Substitutions in a minibinder against the thioesterase YigI

The site on the medium/long-chain acyl-CoA thioesterase YigI from Alteromonadales posed a problem of mixed chemistry. One helix presented phenylalanines beside glutamates and small polar side chains, with leucines and lysines nearby. A binder had to cover the oily surface without leaving the neighbouring charges short of water or a partner. All structures and binding outcomes described here were computed, and none was measured.

Target sequence: MSDNKSLTPEQLAEFVIEFFQTSMPFNQALGFQIETLADHEVQIRMPWSNMLMGNPVHKILHGGATAAILDTVGSVVALMYGIKQLKPEDVEDFKNTLANNGTIDMRVDYLRPGKGEEFVATASVIRRGRRVAVCRMELHNEQGQHIASGTGTYLVG

Starting binder, 76 residues: MLSREERREILRRKFRRILDEERARGDGGERDQEIYAAAVALQEILLDLVLEGIRSEEQARRFGRNLLRRLRRAAQ

Predicted starting complex, target first:
């Protein structure tokens, strides 16, 4: 077994997805299912569960859950963009990028009551600086109704 | 009260056992061996980053199984 056979950007990307999906108890509890759509977009599916309920009168998604899925999809797309800029042999830079990731700020626009049996968040990078990415995030339900939008600024290395 | 190094080694053994179980479900070919090696290297990275993020044997099993499946799909 070689002690550090070359890791490809695709392998690092798959690790980041699983890291966010499984290593973070809050994300796991919310039921996030994270995938890349294209090299520059990320998707998270979140099936409805009663834990996600905010307004019980109308079975409406908790506003905090909306914020959480938008923040997460923004964080992941920002990291994915940064990873494609790293050379595979730069494992320390990869570790530092992942360890030091964080949300600088995020704005959420709640556009429609969060009704649905499944919620789908997507994100892409709008602007990348040296250590910061600005991302656009959108949340829809399974019928394509637009639940929320967000713009976030994330540390990427 | 275990040291950080002792906790790391316990988790490493749990992760390795789970990866070995999932390895047996592969075809044993050269590509499968390379995917397994990548998964091992990535789990060492995980251990360097987060000892507290994987708190149960079930969570560790899920991570290892899902990572291998993702790597296999990505390699096709």
């Amino acid at each position: 077994m070689s002690d550090n056979k070359s890791l490809t950007p695709e392998q690092l990307a798959e690790f980041v997805i699983e890291f966010f999906q499984t290593s973070m108890p809050f994300n796991q509890a919310l039921g996030f299912q994270i995938e890349t759509l294209a090299d520059h977009e990320v998707q998270i599916r979140m099936p409805w569960s009663n834990m996600l309920m905010g307004n019980p009168v109308h079975k409406i998604l908790h506003g905090g859950a909306t914020a959480a899925i938008l923040d997460t999809v923004g964080s992941v797309v920002a990291l994915m963009y940064g990873i494609k800029q790293l050379k595979p042999e730069d494992v320390e830079d990869f570790k530092n990028t992942l360890a030091n990731n964080g949300t600088i700020d995020m704005r959420v626009d709640y556009l429609r009551p969060g009704k649905g049996e499944e919620f789908v968040a997507t994100a892409s990078v709008i602007r990348r600086g040296r250590r910061v990415a600005v991302c656009r995030m959108e949340l829809h339900n399974e019928q394509g109704q637009h639940i929320a939008s967000g713009t976030g600024t994330y540390l990427v290395g | 009260m275990l040291s950080r190094e002792e906790r790391r080694e316990i988790l490493r053994r749990k992760f390795r056992r789970i990866l070995d179980e999932e390895r047996a479900r592969g075809d044993g070919g050269e590509r499968d061996q390379e995917i397994y090696a990548a998964a091992v290297a990535l789990q060492e990275i995980l251990l360097d980053l987060v000892l507290e993020g994987i708190r149960s044997e079930e969570q560790a099993r899920r991570f290892g199984r899902n990572l291998l499946r993702r790597l296999r799909r990505a390699a096709q």

The starting model met the target with its second and third helices. Binder residues Leu42, Ile45, Leu46, Phe63 and Leu67 gathered around target Phe15, while the binder's Asn66, Arg70 and Arg73 made polar contacts among the target's Glu14, Glu18 and Glu35. Each mutant of the binder was compared with the baseline, meaning the best design up to that point.

Introduced into the starting baseline, Leu42Met produced a predicted loss in binding. The leucine had rested against target Leu7 and Phe15, whereas the mutant could not be placed reliably on the target. Methionine is also hydrophobic, but it is unbranched and more flexible, so the shape of leucine may have mattered. The leucine was kept.

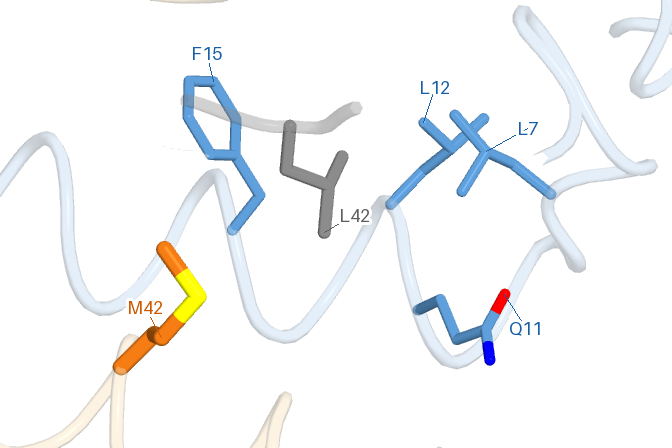
Leu42Met is overlaid on the baseline pose near target Leu7, Gln11, Leu12 and Phe15, with the old side chain gray, the new one orange and target residues blue. Each close-up shows one of several predicted models, with close polar atoms joined by dashes; the text follows the consensus of the predictions, so the two can differ.

As a result of Leu71Asn and Arg73Lys, much predicted affinity was lost. In the binder's third helix, Leu71 had lain against target Gln11 and Glu14, and Arg73 had formed a salt bridge with target Glu35. The mutant gave no dependable pose and was dropped. Asparagine offers less nonpolar surface, and lysine keeps the charge but fewer hydrogen-bonding options, so either could have been responsible.

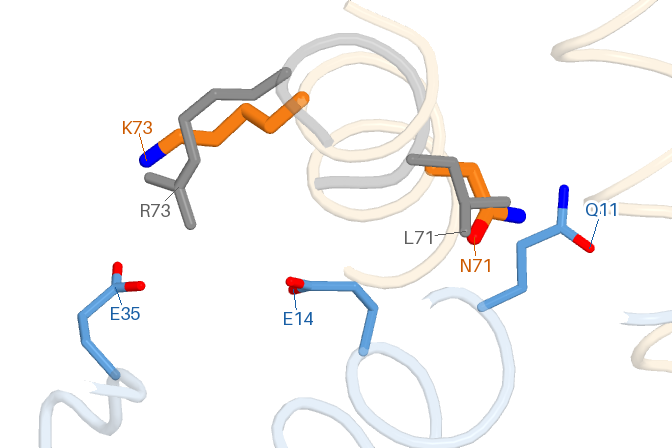
Leu71Asn and Arg73Lys are overlaid on the baseline pose beside target Gln11, Glu14 and Glu35.

With Gly53Gln and Gln59Tyr installed, the design was modelled as a far inferior binder, and neither was retained. Binder Gly53, at the end of the second helix, had only grazed target Ser23 and Pro25, while Gln59 in the third helix had hydrogen-bonded to the backbone of target Thr22. The mutant's placement was uncertain. Replacing glycine may have strained the turn, or the tyrosine ring may have fitted poorly.

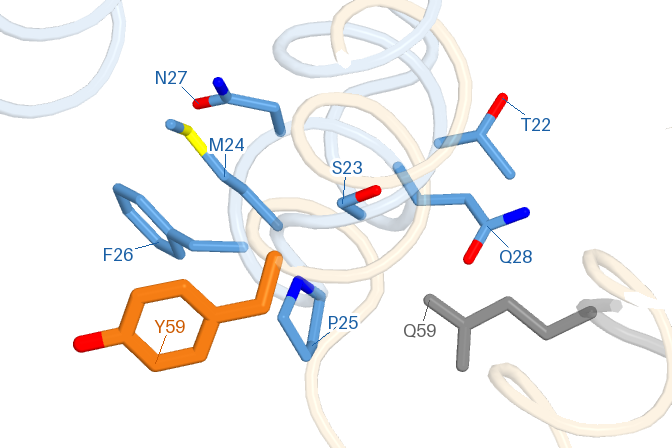
Gln59Tyr is overlaid on the baseline pose beside the target stretch from Thr22 to Gln28.

Ile10Ala, in the binder's first helix, greatly weakened predicted binding and was discarded. The isoleucine had made no stable contact with the target, and the mutant had no trustworthy pose, so contacts did not explain the result. The larger side chain may have helped hold the binder's own helices together.

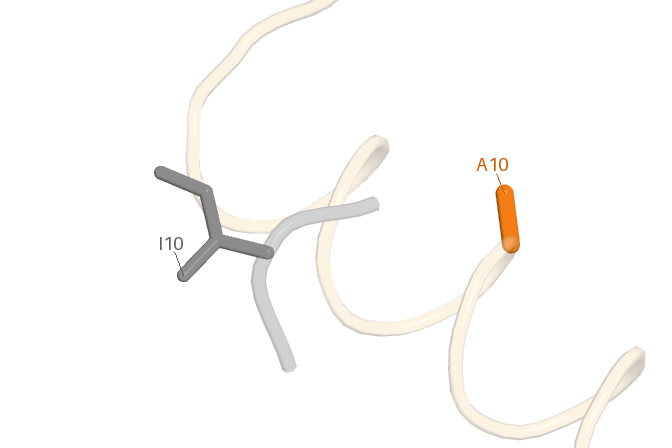
Ile10Ala is overlaid on the baseline pose, with no target residue near enough to be drawn.

Under Ala41Gln, computed binding was far better, and this mutant became the baseline. The glutamine, in the second helix, leaned on target Leu7 as the alanine had, but the binder shifted. Its Leu42 reached target Phe94, its Arg55 reached target Ser23, and its Phe63 reached target Phe19. In exchange, binder Asp48, Leu49 and Val50 lost their packing against target Lys95, Leu98 and Phe19, respectively. No hydrogen bond from the new amide to the target appeared, so the benefit may have come from the way the longer side chain reseated the binder.

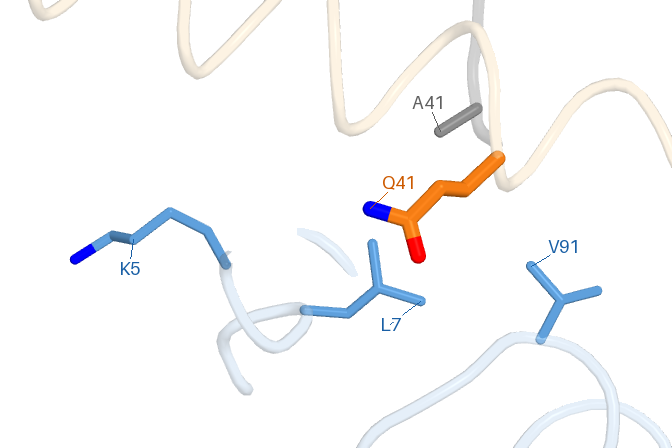
Ala41Gln is shown with target Lys5, Leu7 and Val91.

On the next prediction, Ala37Ile with Asn66Glu made binding much weaker, and the baseline stood. Binder Ala37, in the second helix, had no lasting target contact, but Asn66 in the third had touched and hydrogen-bonded to target Glu18. No reliable complex emerged. A glutamate facing another glutamate would be expected to repel it, although a cost from the bulkier isoleucine could not be excluded.

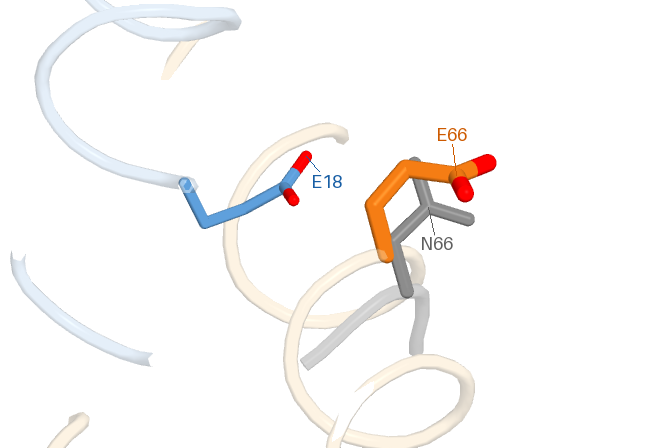
Asn66Glu is shown with target Glu18.

Introduced into the baseline, Asp48Gln and Phe63Leu produced a large predicted loss and were set aside. Binder Asp48 had formed a salt bridge with target Lys95, and the ring of binder Phe63 had sat among target Phe15, Glu18, Phe19 and Ser23. The mutant's pose was unresolved. Removing a charge and shrinking a ring to a shorter aliphatic group were both plausible causes.

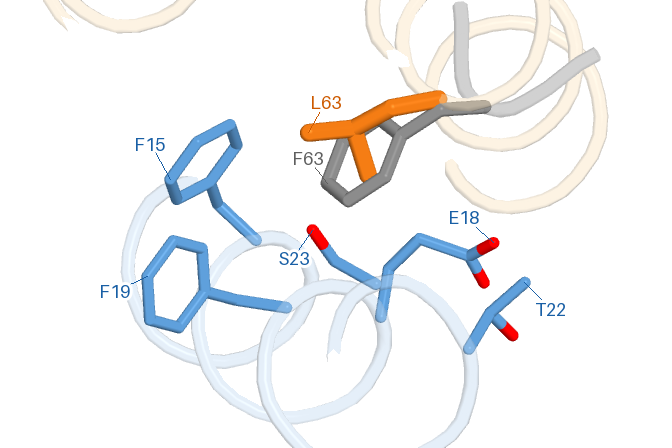
Phe63Leu is shown with target Phe15, Glu18, Phe19, Thr22 and Ser23.

As a result of Leu67Met and Arg70Gln, modelled affinity fell sharply, and the pair was rejected. In the binder's third helix, Leu67 had contacted target Glu14 and Phe15, while Arg70 had lain along target Glu14 and Ile17 and formed salt bridges with Glu14 and Glu18. The mutant could not be positioned with confidence. Neutral glutamine cannot replace such ion pairs, but the methionine may also have contributed.

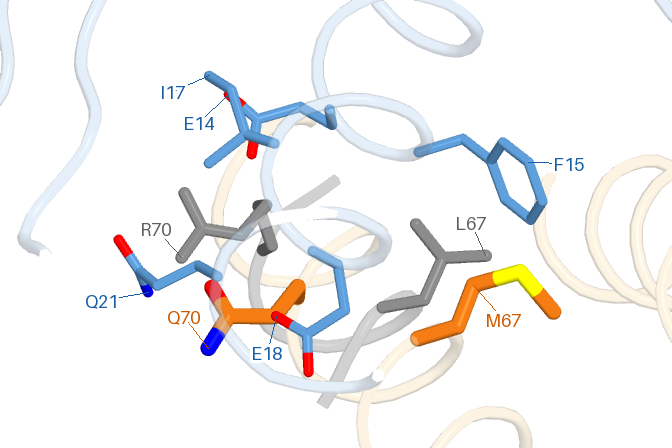
Arg70Gln and Leu67Met are shown with target Glu14, Phe15, Ile17, Glu18 and Gln21.

With Phe63Ile installed alone, the design was predicted to be a much poorer binder, so the phenylalanine stayed. Its ring had touched both target Phe15 and Phe19, as well as Glu18 and Ser23, and without it no convincing pose was found. Hydrophobicity alone was apparently insufficient here. Isoleucine branches close to the backbone and lacks the reach and flat face of an aromatic ring.

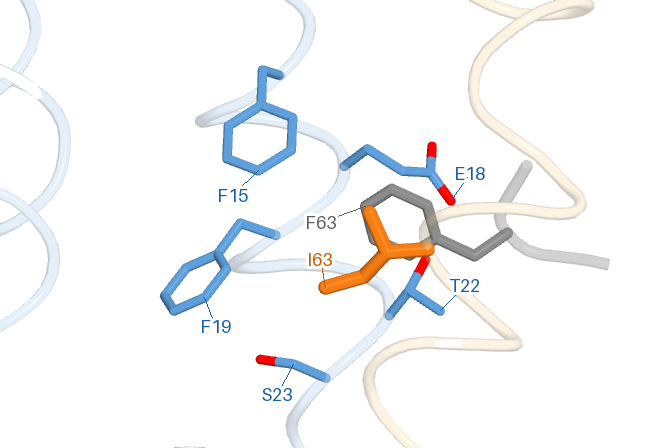
Phe63Ile is shown with target Phe15, Glu18, Phe19, Thr22 and Ser23.

Glu34Pro and Asn66Glu in the binder severely weakened computed binding and were not carried forward. Binder Glu34 had only brushed target Lys5 and Gln11, and the mutant's placement was unreliable. Proline could have distorted the second helix, while the new glutamate again risked repelling target Glu18. Both mutants containing Asn66Glu had now fared badly, though neither isolated it.

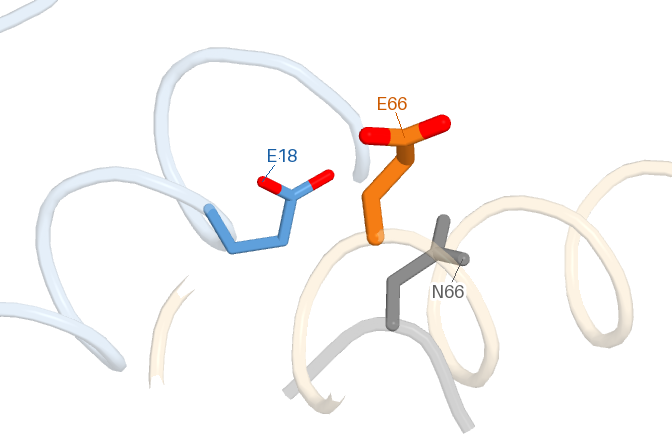
Asn66Glu is shown beside target Glu18.

Under Leu71Tyr, predicted binding was far worse, and the baseline was unchanged. The leucine had fitted against target Gln11 and Glu14, and no secure pose was obtained with tyrosine. The ring may have been too bulky. Together with the earlier pair containing Leu71Asn, this was consistent with a preference for a medium-sized aliphatic side chain.

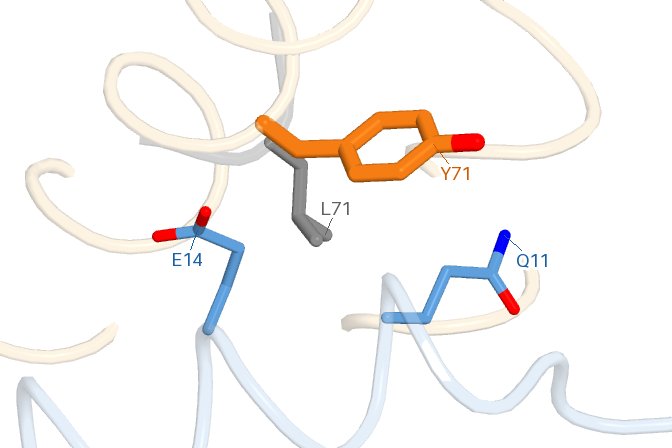
Leu71Tyr is shown with target Gln11 and Glu14.

According to the prediction, Asn66Trp made binding much weaker, and the asparagine was retained. The mutant had no well-defined position on the target. A large indole probably could not reproduce the compact amide's hydrogen bond to target Glu18. The need for a small hydrogen-bond donor would also fit the results with glutamate here.

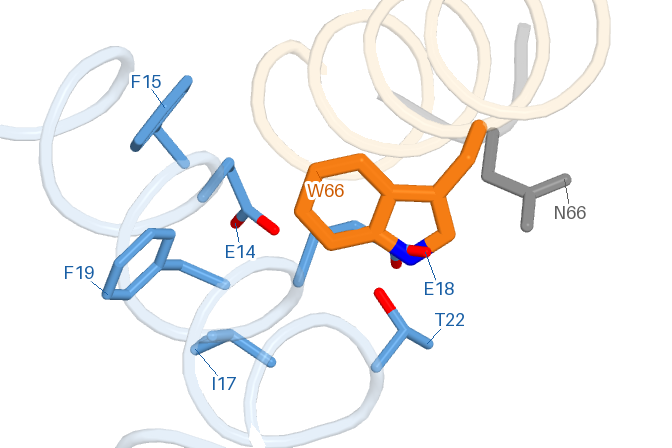
Asn66Trp is overlaid on the baseline pose near target Glu14, Phe15, Ile17, Glu18, Phe19 and Thr22.

Introduced into the baseline, Ala38Met produced a large loss in modelled binding and was dropped. The alanine's methyl group, on the second helix, had sat against target Gln11, and the mutant yielded no credible pose. Where so short a side chain already touched the target, there may have been no room for methionine.

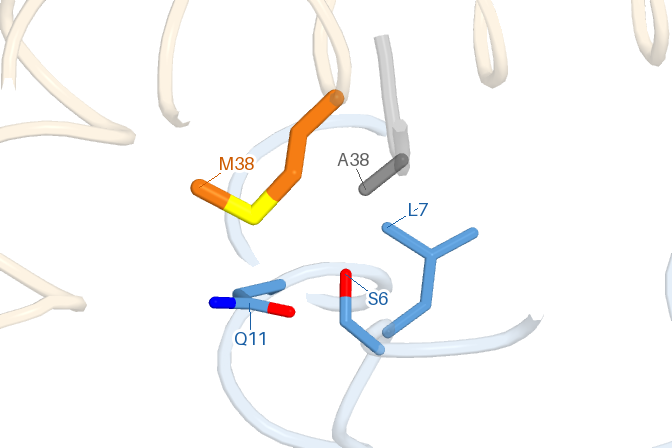
Ala38Met is shown with target Ser6, Leu7 and Gln11.

As a result of Gln33Tyr and Gln43Phe, much predicted affinity was gained, and both joined Ala41Gln in the baseline. Neither second-helix glutamine had made a consistent target contact. Binder Tyr33 still made none, but Phe43 settled against target Phe15. The pose shifted, bringing binder Leu42, Leu46 and Leu49 against target Leu12, Lys95 and Leu98, respectively. Binder Ala38 parted from target Gln11, binder Leu42 from target Phe94, and binder Ile45 from target Phe15. Burying one aromatic ring against another was a plausible source of the gain, but the two substitutions were not tested separately.

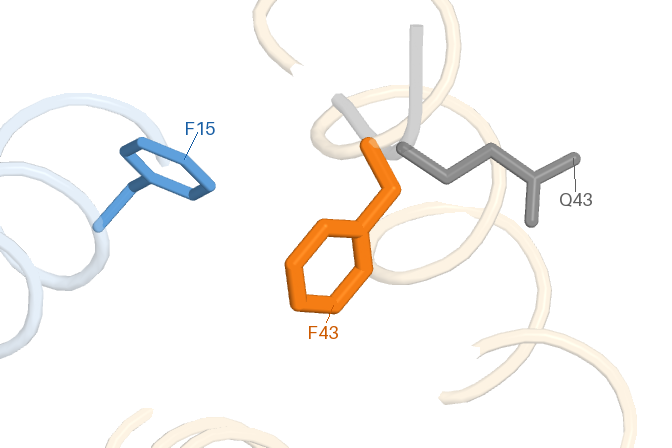
Gln43Phe is shown with target Phe15.

With Ala39Val installed, the design was computed to be an inferior binder and was not adopted. Neither residue at this second-helix position held a contact with the target. Elsewhere, binder Gln41 gained a hydrogen bond to the backbone of target Lys5, while binder Leu42, Val50 and Ala74 lost contact with target Leu12, Phe15 and Glu14, respectively. Valine is bulkier and less suited to a helix than alanine, and may have disturbed the packing indirectly.

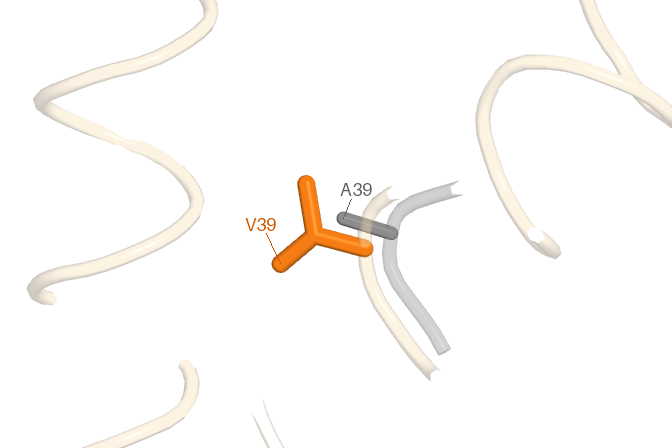
Ala39Val is shown with no target residue close enough to be drawn.

Leu67Met, this time alone, greatly weakened predicted binding, and the leucine was kept. Leucine had touched target Phe15, whereas methionine spread across target Glu14, Phe15 and Glu18. Binder Arg62 also reached target Thr22, and binder Arg70 gained a salt bridge with target Glu14. However, binder Gln59 lost its hydrogen bond to target Gln28, and binder Leu42 and Leu71 left target Leu12 and Glu14, respectively. The longer side chain may have widened its own contacts at the expense of the fit elsewhere.

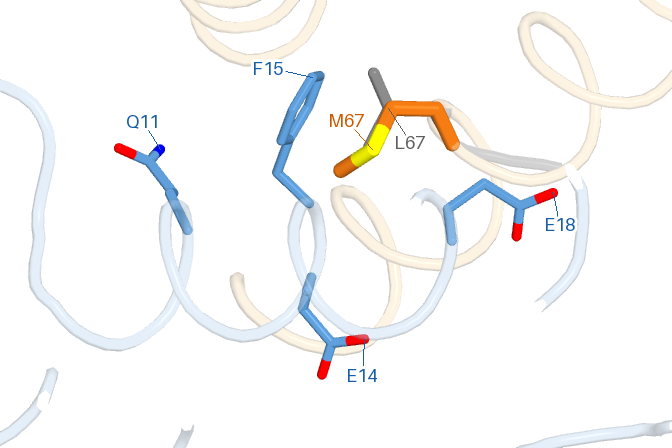
Leu67Met is shown with target Gln11, Glu14, Phe15 and Glu18.

Under Glu5Ala and Arg31Ala, modelled binding was far worse, and both were discarded. These positions, in the first and second helices, had no persistent target contact before or after. Binder Leu49 and Arg62 picked up target Lys95 and Thr22, respectively, while binder Val50 lost target Phe15. These changes did not readily explain so large a loss. The charged residues may have supported the binder's own fold.

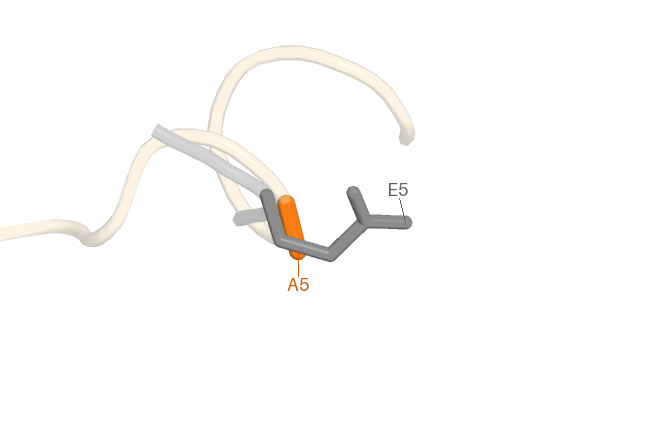
Glu5Ala is shown with no target residue within drawing distance.

On its prediction, Leu46Tyr made binding much weaker, and it was not kept. The leucine, in the second helix, had contacted target Phe15 and Lys95. Tyrosine instead lay against target Phe19 and Ser23 and hydrogen-bonded to the serine. The binder moved, so that its Leu42 and Ile45 met target Phe94 and its Ile45 regained target Phe15, while its Leu42, Leu49 and Val50 lost target Leu12, Leu98 and Phe15, respectively. The new hydrogen bond apparently did not repay the rearranged hydrophobic packing.

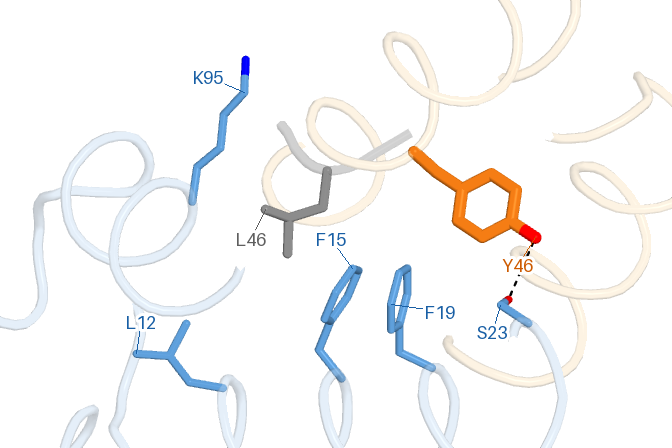
Leu46Tyr is shown with target Leu12, Phe15, Phe19, Ser23 and Lys95.

The best design overall carried Gln33Tyr, Ala41Gln and Gln43Phe. It was predicted to bind far better than the start, and its interface was modelled with confidence.

Final binder: MLSREERREILRRKFRRILDEERARGDGGERDYEIYAAAVQLFEILLDLVLEGIRSEEQARRFGRNLLRRLRRAAQ

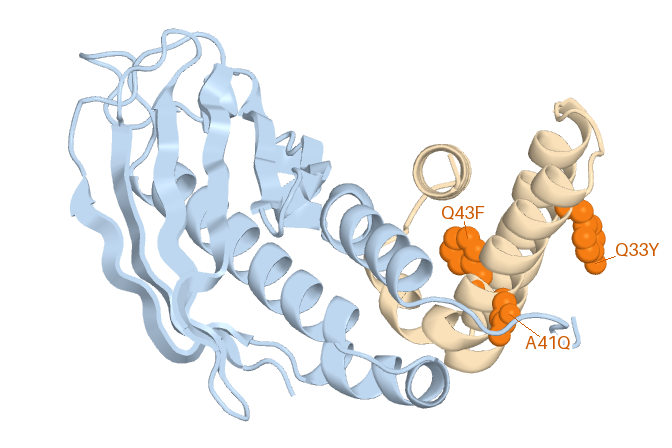
The whole final complex is shown with the target pale blue, the binder pale orange and the side chains that differ from the start as orange spheres.

Taken together, the predictions favored a close-fitting hydrophobic cluster around target Phe15, supplied by binder Leu42, Phe43, Leu46, Val50, Phe63 and Leu67, with binder Leu49, Val50 and Phe63 covering target Phe19. They preferred leucine at binder positions 42, 46, 67 and 71, an aromatic ring at 63, and glutamine over alanine at 41, next to target Leu7. Binder Phe43 was favored in combination with Tyr33. On the polar side, the favored design offered its small Asn66 amide to target Glu18, its Arg70 to target Glu18 and Glu35, its Arg73 to target Glu35, and its Gln59 to target Gln28, although those arginines and that glutamine were changed only in double mutants.

The predictions argued against methionine or tyrosine where they replaced those leucines, against larger residues at binder positions 38 and 39, and against bulk or, less certainly, negative charge at 66. They also disfavored trimming binder Ile10, or Glu5 and Arg31 together, to alanine, even though these residues made no stable contact with the target.